Researcher: How does an antibody grip a patch where oily and aromatic side chains sit beside charged ones? It has to cover the former without leaving the latter short of polar partners. The target is a DUF1858 domain-containing protein from Thermodesulfobacteriota.

Its sequence is: MSQGEAKQGLSGQSIVLDVIYQHRQTEAVFKDYERQTGRCICCQSLFDTLEQAAQAHGLDLAELLARLRAAIAAGPTK

The starting Fv, numbered sequentially along each chain, is: VH: EVTLKESGPALVKPTQTLTLTCTFSGFSISTDGFEAGWIRQPPGKALEWLANIDSDDDKVYNPSLKNRLTISKDTSKNQVVLTMTNMDPVDTATYYCARLFENIFYVWGQGTMVTVSS VL: DIQMTQSPSSLSASVGDRVTITCLASEDISNKLAWYQQKPGKAPKLLIYAASNLLSGVPSRFSGSGSGTDYTLTISSLQPEDFATYYCQQAYSSPPTFGGGTKVEIK

Modeller: Every structure and binding outcome here is computed, not measured.

Researcher: What would you expect from heavy-chain F to I at position 27, G to R at 33, R to S at 99 and F to R at 101?

Modeller: Weaker predicted binding. No reliable pose emerges, but the mutant removes heavy-chain R99's salt bridge to target D18 and the heavy-chain F101 ring lying against target L17, Y21, L46 and F47. Either CDR-H3 loss could matter.

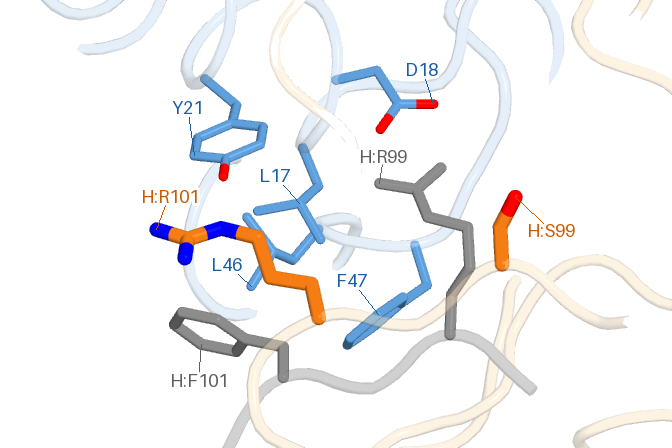
Heavy-chain F to R at 101 and R to S at 99, with old side chains gray, new ones orange and target residues, including D18 and Y21, blue. The close-ups each come from a single predicted structure, whose polar contacts are dashed; the discussion ignores those that don't recur across predictions.

Researcher: Does heavy-chain F to H at position 101, with light-chain S to G at 56, enhance binding?

Modeller: Yes, greatly, in the prediction, and this becomes the reference, the design we build on. Heavy-chain H101 still touches target L17 and F47 and now hydrogen-bonds to Y21, so a polar ring may suit this partly oily spot. Light-chain G56 bonds through its backbone to target D48 and Q52, while CDR-H1 gains backbone bonds to target Y21 and Q22. Neither substitution can take sole credit.

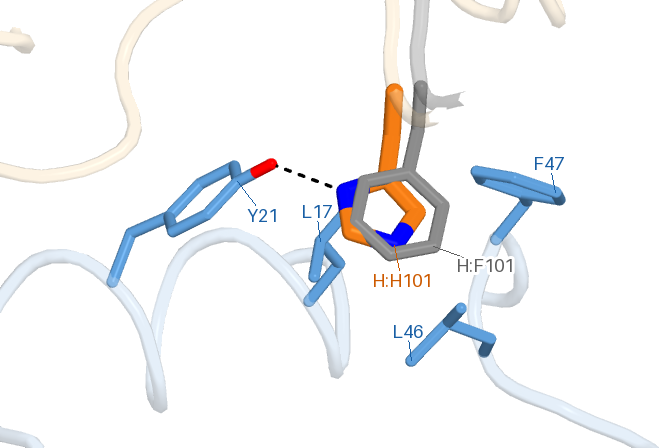
Heavy-chain F to H at 101, with target L17, Y21, L46 and F47.

Researcher: Is heavy-chain G to W at position 33, with light-chain G to N at 56, bad news?

Modeller: Yes, predicted binding suffers badly. The asparagine adds a hydrogen bond to target D48, but the tryptophan rests on target Y21 without glycine's backbone bond. Neighbouring contacts disappear too, suggesting a disturbed CDR-H1.

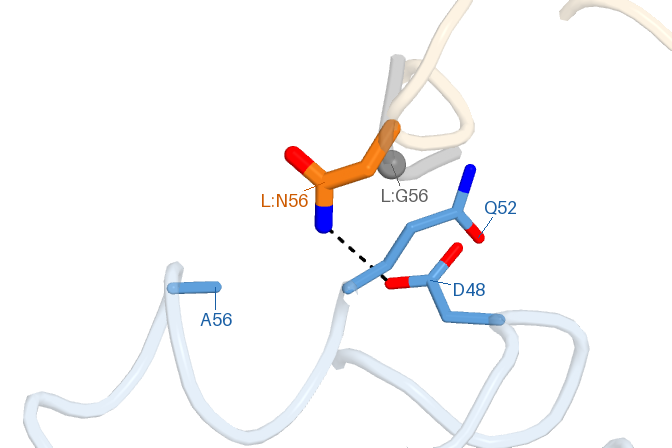
Light-chain G to N at 56, with target D48 and Q52.

Researcher: Weaker or stronger: heavy-chain D to N at position 32, G to E at 33 and A to V at 36, plus light-chain G to S at 56?

Modeller: Weaker, as modelled. The salt bridge to target R24 merely moves from heavy-chain position 32 to 33, while CDR-H1 loses backbone bonds to target Y21, Q22 and R24, plausibly loosening its grip.

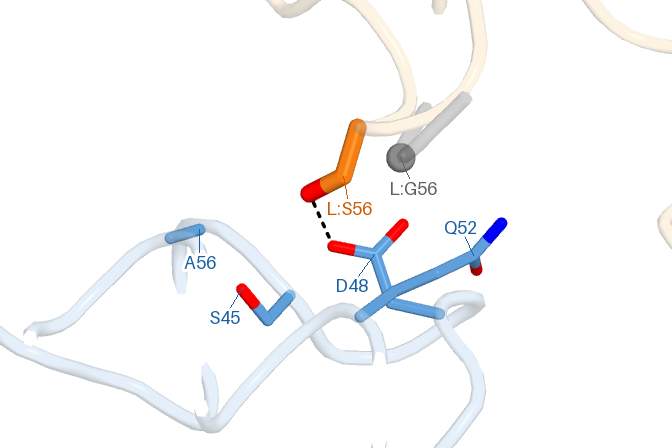
Light-chain G to S at 56, with target D48 and Q52.

Researcher: Give the expected outcome of heavy-chain Y to H at position 106 with light-chain G to R at 56.

Modeller: Likely much impaired relative to the reference. The shorter histidine loses tyrosine's hydrogen bond to target D18 and its contact with I15. The arginine touches target T49 and Q52 but forfeits glycine's backbone bonds. New bonds from light-chain Y49 apparently cannot compensate.

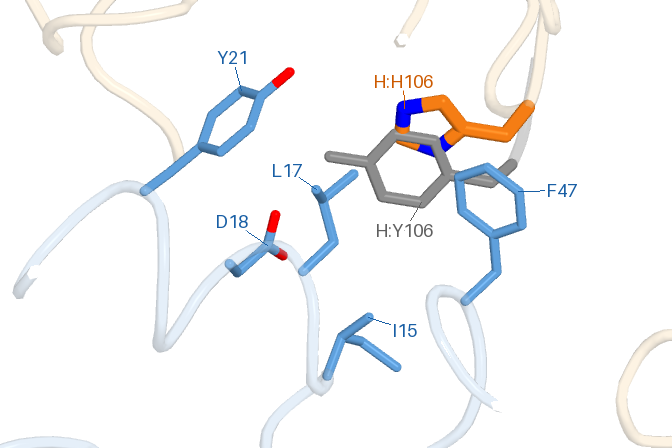
Heavy-chain Y to H at 106, with target I15, L17, D18 and F47.

Researcher: What would Y to W do at both heavy-chain position 106 and light-chain position 49?

Modeller: Probably weaken binding greatly, with no dependable pose predicted. The heavy-chain tyrosine bonds to target D18, and the light-chain one to the backbone of target C43 and Q44. Tryptophan is bulkier and lacks the hydroxyl, but the effects cannot be separated.

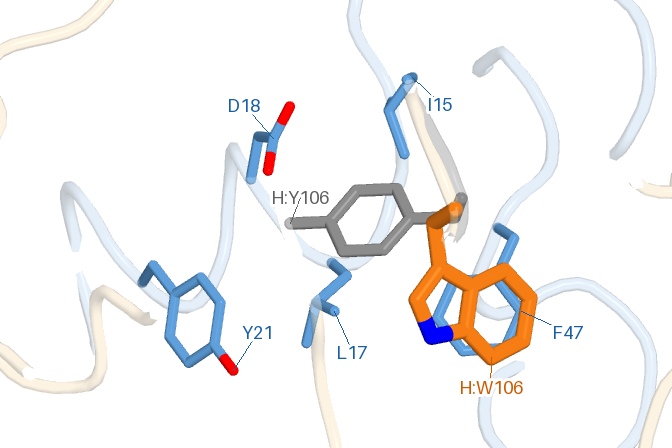
Heavy-chain Y to W at 106, overlaid on the reference pose, with target D18 and F47.

Researcher: Is binding enhanced by heavy-chain G to E at position 26 and Y to F at 106, plus light-chain Y to R at 49 and G to I at 56?

Modeller: No, predicted binding falls sharply. All the replaced residues hydrogen-bond to the target in the reference, and phenylalanine lacks the hydroxyl for target D18. With the pose uncertain, so is the cause.

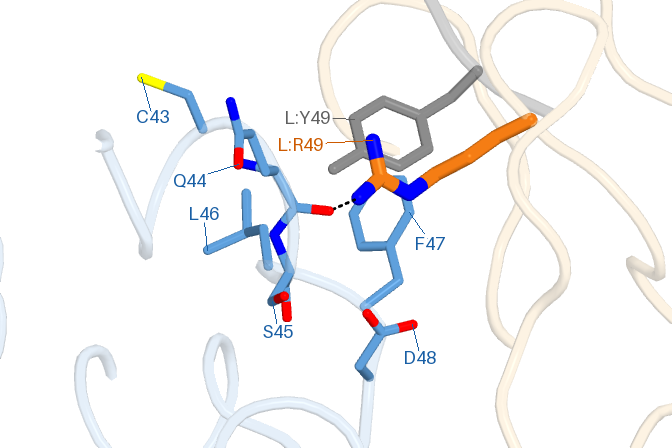
Light-chain Y to R at 49, with target C43, Q44 and F47.

Researcher: Is there harm in heavy-chain R to K at position 99, plus light-chain Y to V at 49, L to R at 55 and G to L at 56?

Modeller: Yes, computed binding suffers. The lysine keeps the bridge to target D18, the new arginine adds one to D48, and the new leucine preserves glycine's backbone bonds. Valine, however, loses the bonds to target C43 and Q44, which may outweigh the gains.

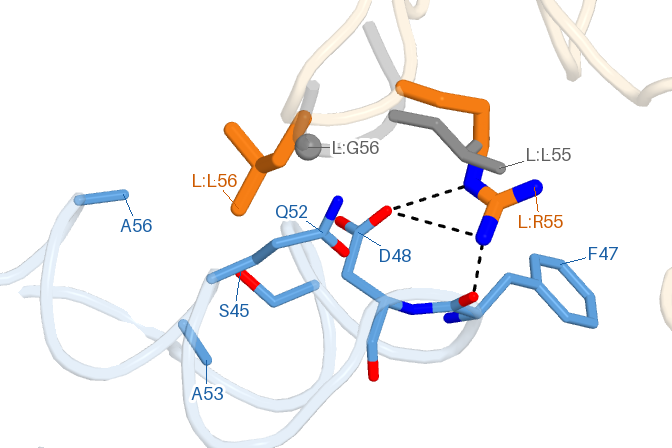
Light-chain G to L at 56 and L to R at 55, with target F47, D48 and Q52.

Researcher: Stronger or weaker: heavy-chain I to L at position 29, S to E at 30 and G to D at 33, plus light-chain G to S at 56?

Modeller: Neither, by prediction, so the reference stays. Heavy-chain D33 takes over its neighbour's bridge to target R24, and the light-chain serine trades a backbone bond to target Q52 for a side-chain bond to D48. These look like even exchanges, and the other substitutions make no lasting contact.

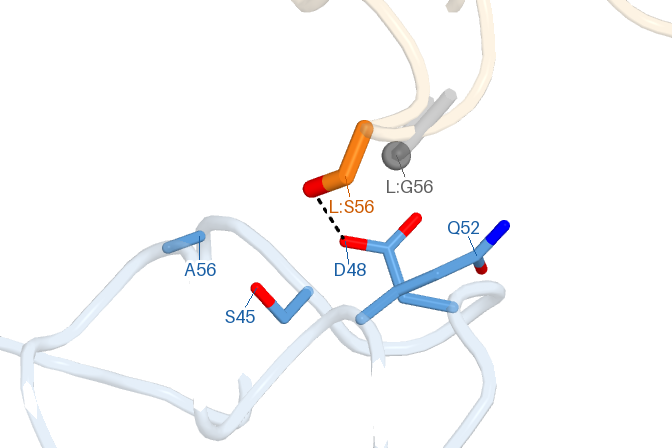
Light-chain G to S at 56, with target S45, D48 and Q52.

Researcher: Give the outlook for heavy-chain G to R at position 33 and D to N at 54, plus light-chain Y to W at 49 and P to I at 96.

Modeller: Binding is predicted to improve greatly, making this the reference. Light-chain W49, a framework residue, exchanges hydrogen bonds for broad contact across target C43, Q44, L46 and F47, which may suit its larger ring. Heavy-chain R33 lies against target Y21, their backbones bonded, and heavy-chain D32 now pairs with target K7. The other substitutions make no persistent contact, and no single effect is isolated.

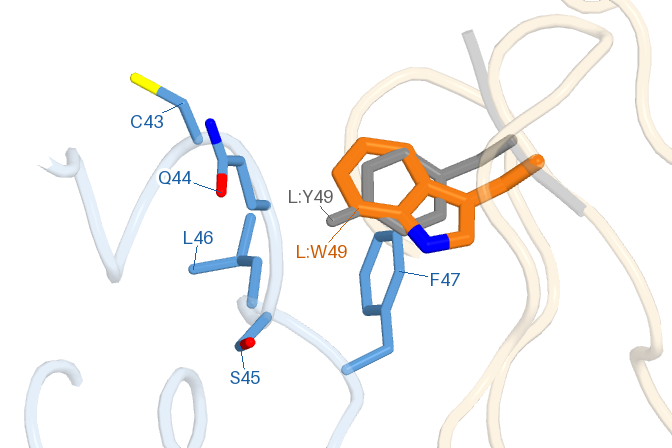
Light-chain Y to W at 49, with target C43, Q44, L46 and F47.

Researcher: What do you expect from heavy-chain G to R at position 26 with light-chain L to E at 55?

Modeller: I expect weaker binding. The arginine reaches target Q8 but gives up the backbone bond to Q22. The glutamate still touches target F47, yet sits near D48, where like charges probably repel.

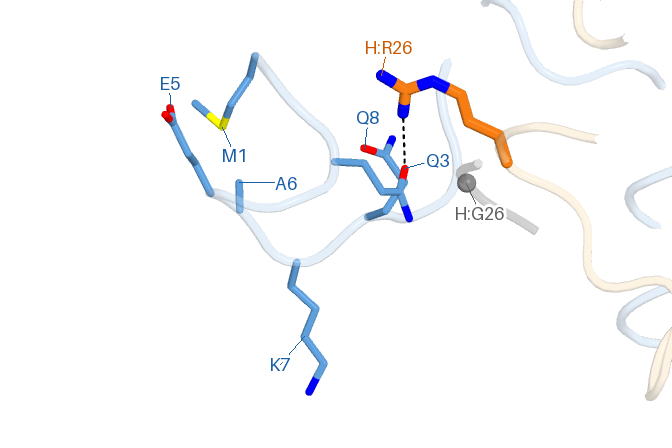
Heavy-chain G to R at 26, with target E5, K7 and Q8.

Researcher: Do heavy-chain F to S at position 27, D to W at 32, F to G at 34 and R to N at 99 enhance binding?

Modeller: No, they reduce modelled binding. The serine only grazes target Q22, and the asparagine loses the salt bridge to target D18. Tryptophan hydrogen-bonds to that aspartate, perhaps a poor replacement for a charged partner.

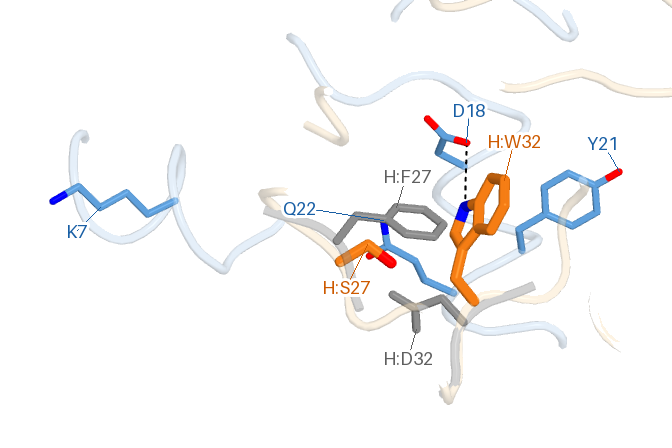
Heavy-chain D to W at 32 and F to S at 27, with target D18, Y21 and Q22.

Researcher: Is it bad news to combine heavy-chain F to M at position 27 and I to T at 104 with light-chain L to F at 55 and G to A at 56?

Modeller: Yes, predicted binding drops steeply. The alanine loses the backbone bonds to target D48 and Q52, and the methionine scarcely reaches Q22. Target F47 keeps its partners, though polar threonine may cover it less well than isoleucine.

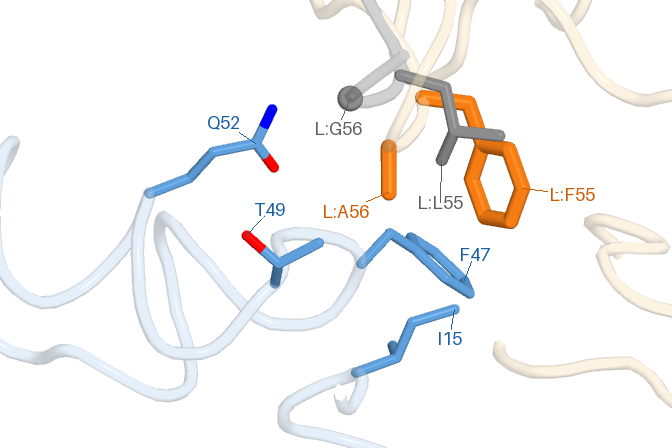
Light-chain G to A at 56 and L to F at 55, with the reference overlaid on the mutant's pose near target F47 and Q52.

Researcher: Weaker or stronger: heavy-chain S to V at position 28 and I to L at 29?

Modeller: Stronger, as computed, and this becomes the reference. The old serine just brushes target E5 and neither new residue holds the target, so direct contacts don't explain it. Neighbouring heavy-chain F27 regains target Y21 while heavy-chain D32 releases target K7, hinting that the loop resettles.

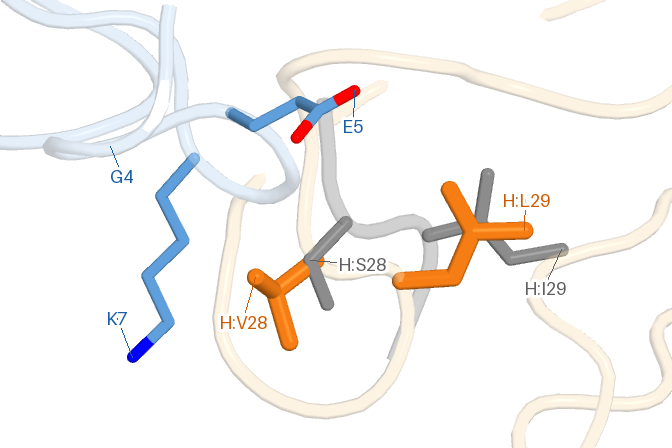
Heavy-chain S to V at 28 and I to L at 29, with target G4, E5 and K7.

Researcher: Give the expected outcome of heavy-chain E to D at position 35 and Y to L at 106.

Modeller: Likely far below the reference. The leucine keeps target F47 but loses I15, L17 and D18. The pose shifts and CDR-H1 sheds contacts. Since the old glutamate only skims target Y21, losing tyrosine seems the likelier cause.

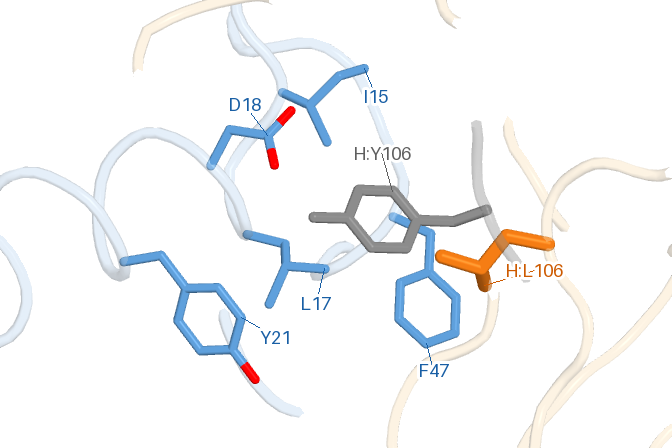
Heavy-chain Y to L at 106, with target I15, L17, D18 and F47.

Researcher: What would you expect from heavy-chain F to R at position 27, F to I at 34 and Y to I at 106, plus light-chain G to N at 56?

Modeller: Much weaker predicted binding, with no trustworthy pose. Removing heavy-chain F27 and Y106 plausibly strips aromatic cover from the target surface around D18, along with a hydrogen bond.

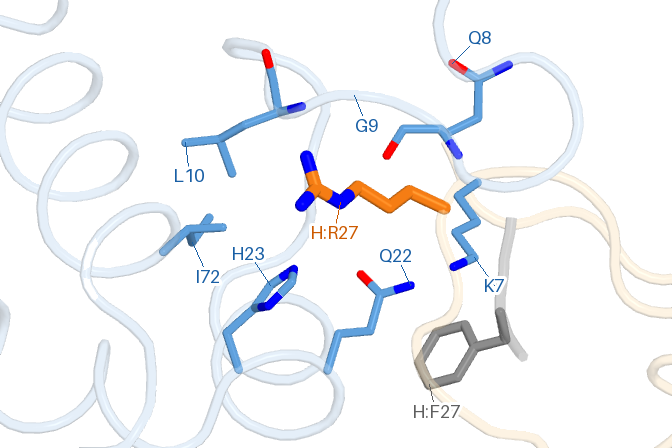
Heavy-chain F to R at 27, overlaid on the reference pose, with target K7, Q22 and H23.

Researcher: Which design comes out best?

Modeller: The one carrying heavy-chain V28, L29, R33, N54 and H101 with light-chain W49, G56 and I96. It has a confidently modelled interface and far better predicted binding than the start.

Its sequence is: VH: EVTLKESGPALVKPTQTLTLTCTFSGFVLSTDRFEAGWIRQPPGKALEWLANINSDDDKVYNPSLKNRLTISKDTSKNQVVLTMTNMDPVDTATYYCARLHENIFYVWGQGTMVTVSS VL: DIQMTQSPSSLSASVGDRVTITCLASEDISNKLAWYQQKPGKAPKLLIWAASNLLGGVPSRFSGSGSGTDYTLTISSLQPEDFATYYCQQAYSSPITFGGGTKVEIK

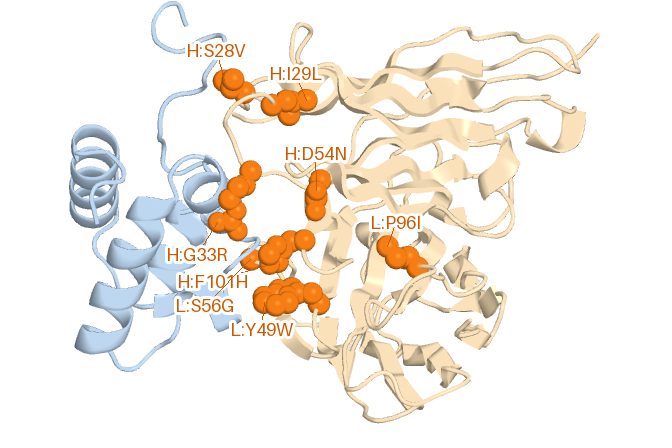
The final complex, with the target pale blue, the binder pale orange and side chains that differ from the start as orange spheres.

Researcher: What does this target want from a binder?

Modeller: The predictions favor surrounding target F47 with hydrophobic side chains: heavy-chain I104 and light-chain L46, W49 and L55. Where oily and polar surfaces meet, they favor rings that also hydrogen-bond, heavy-chain Y106 to target D18 and heavy-chain H101 to target Y21. Heavy-chain R99 supplies the countercharge for that aspartate, and heavy-chain F27 adds aromatic cover. Backbone bonds from heavy-chain G26 and R33 and light-chain G56 complete the grip, with serine apparently tolerated at the last.

They disfavor negative charge near target D48, disturbing the CDR-H1 backbone bonds to target Y21 and Q22, and especially replacing heavy-chain Y106. Because every mutant combines substitutions, each of these preferences remains an inference.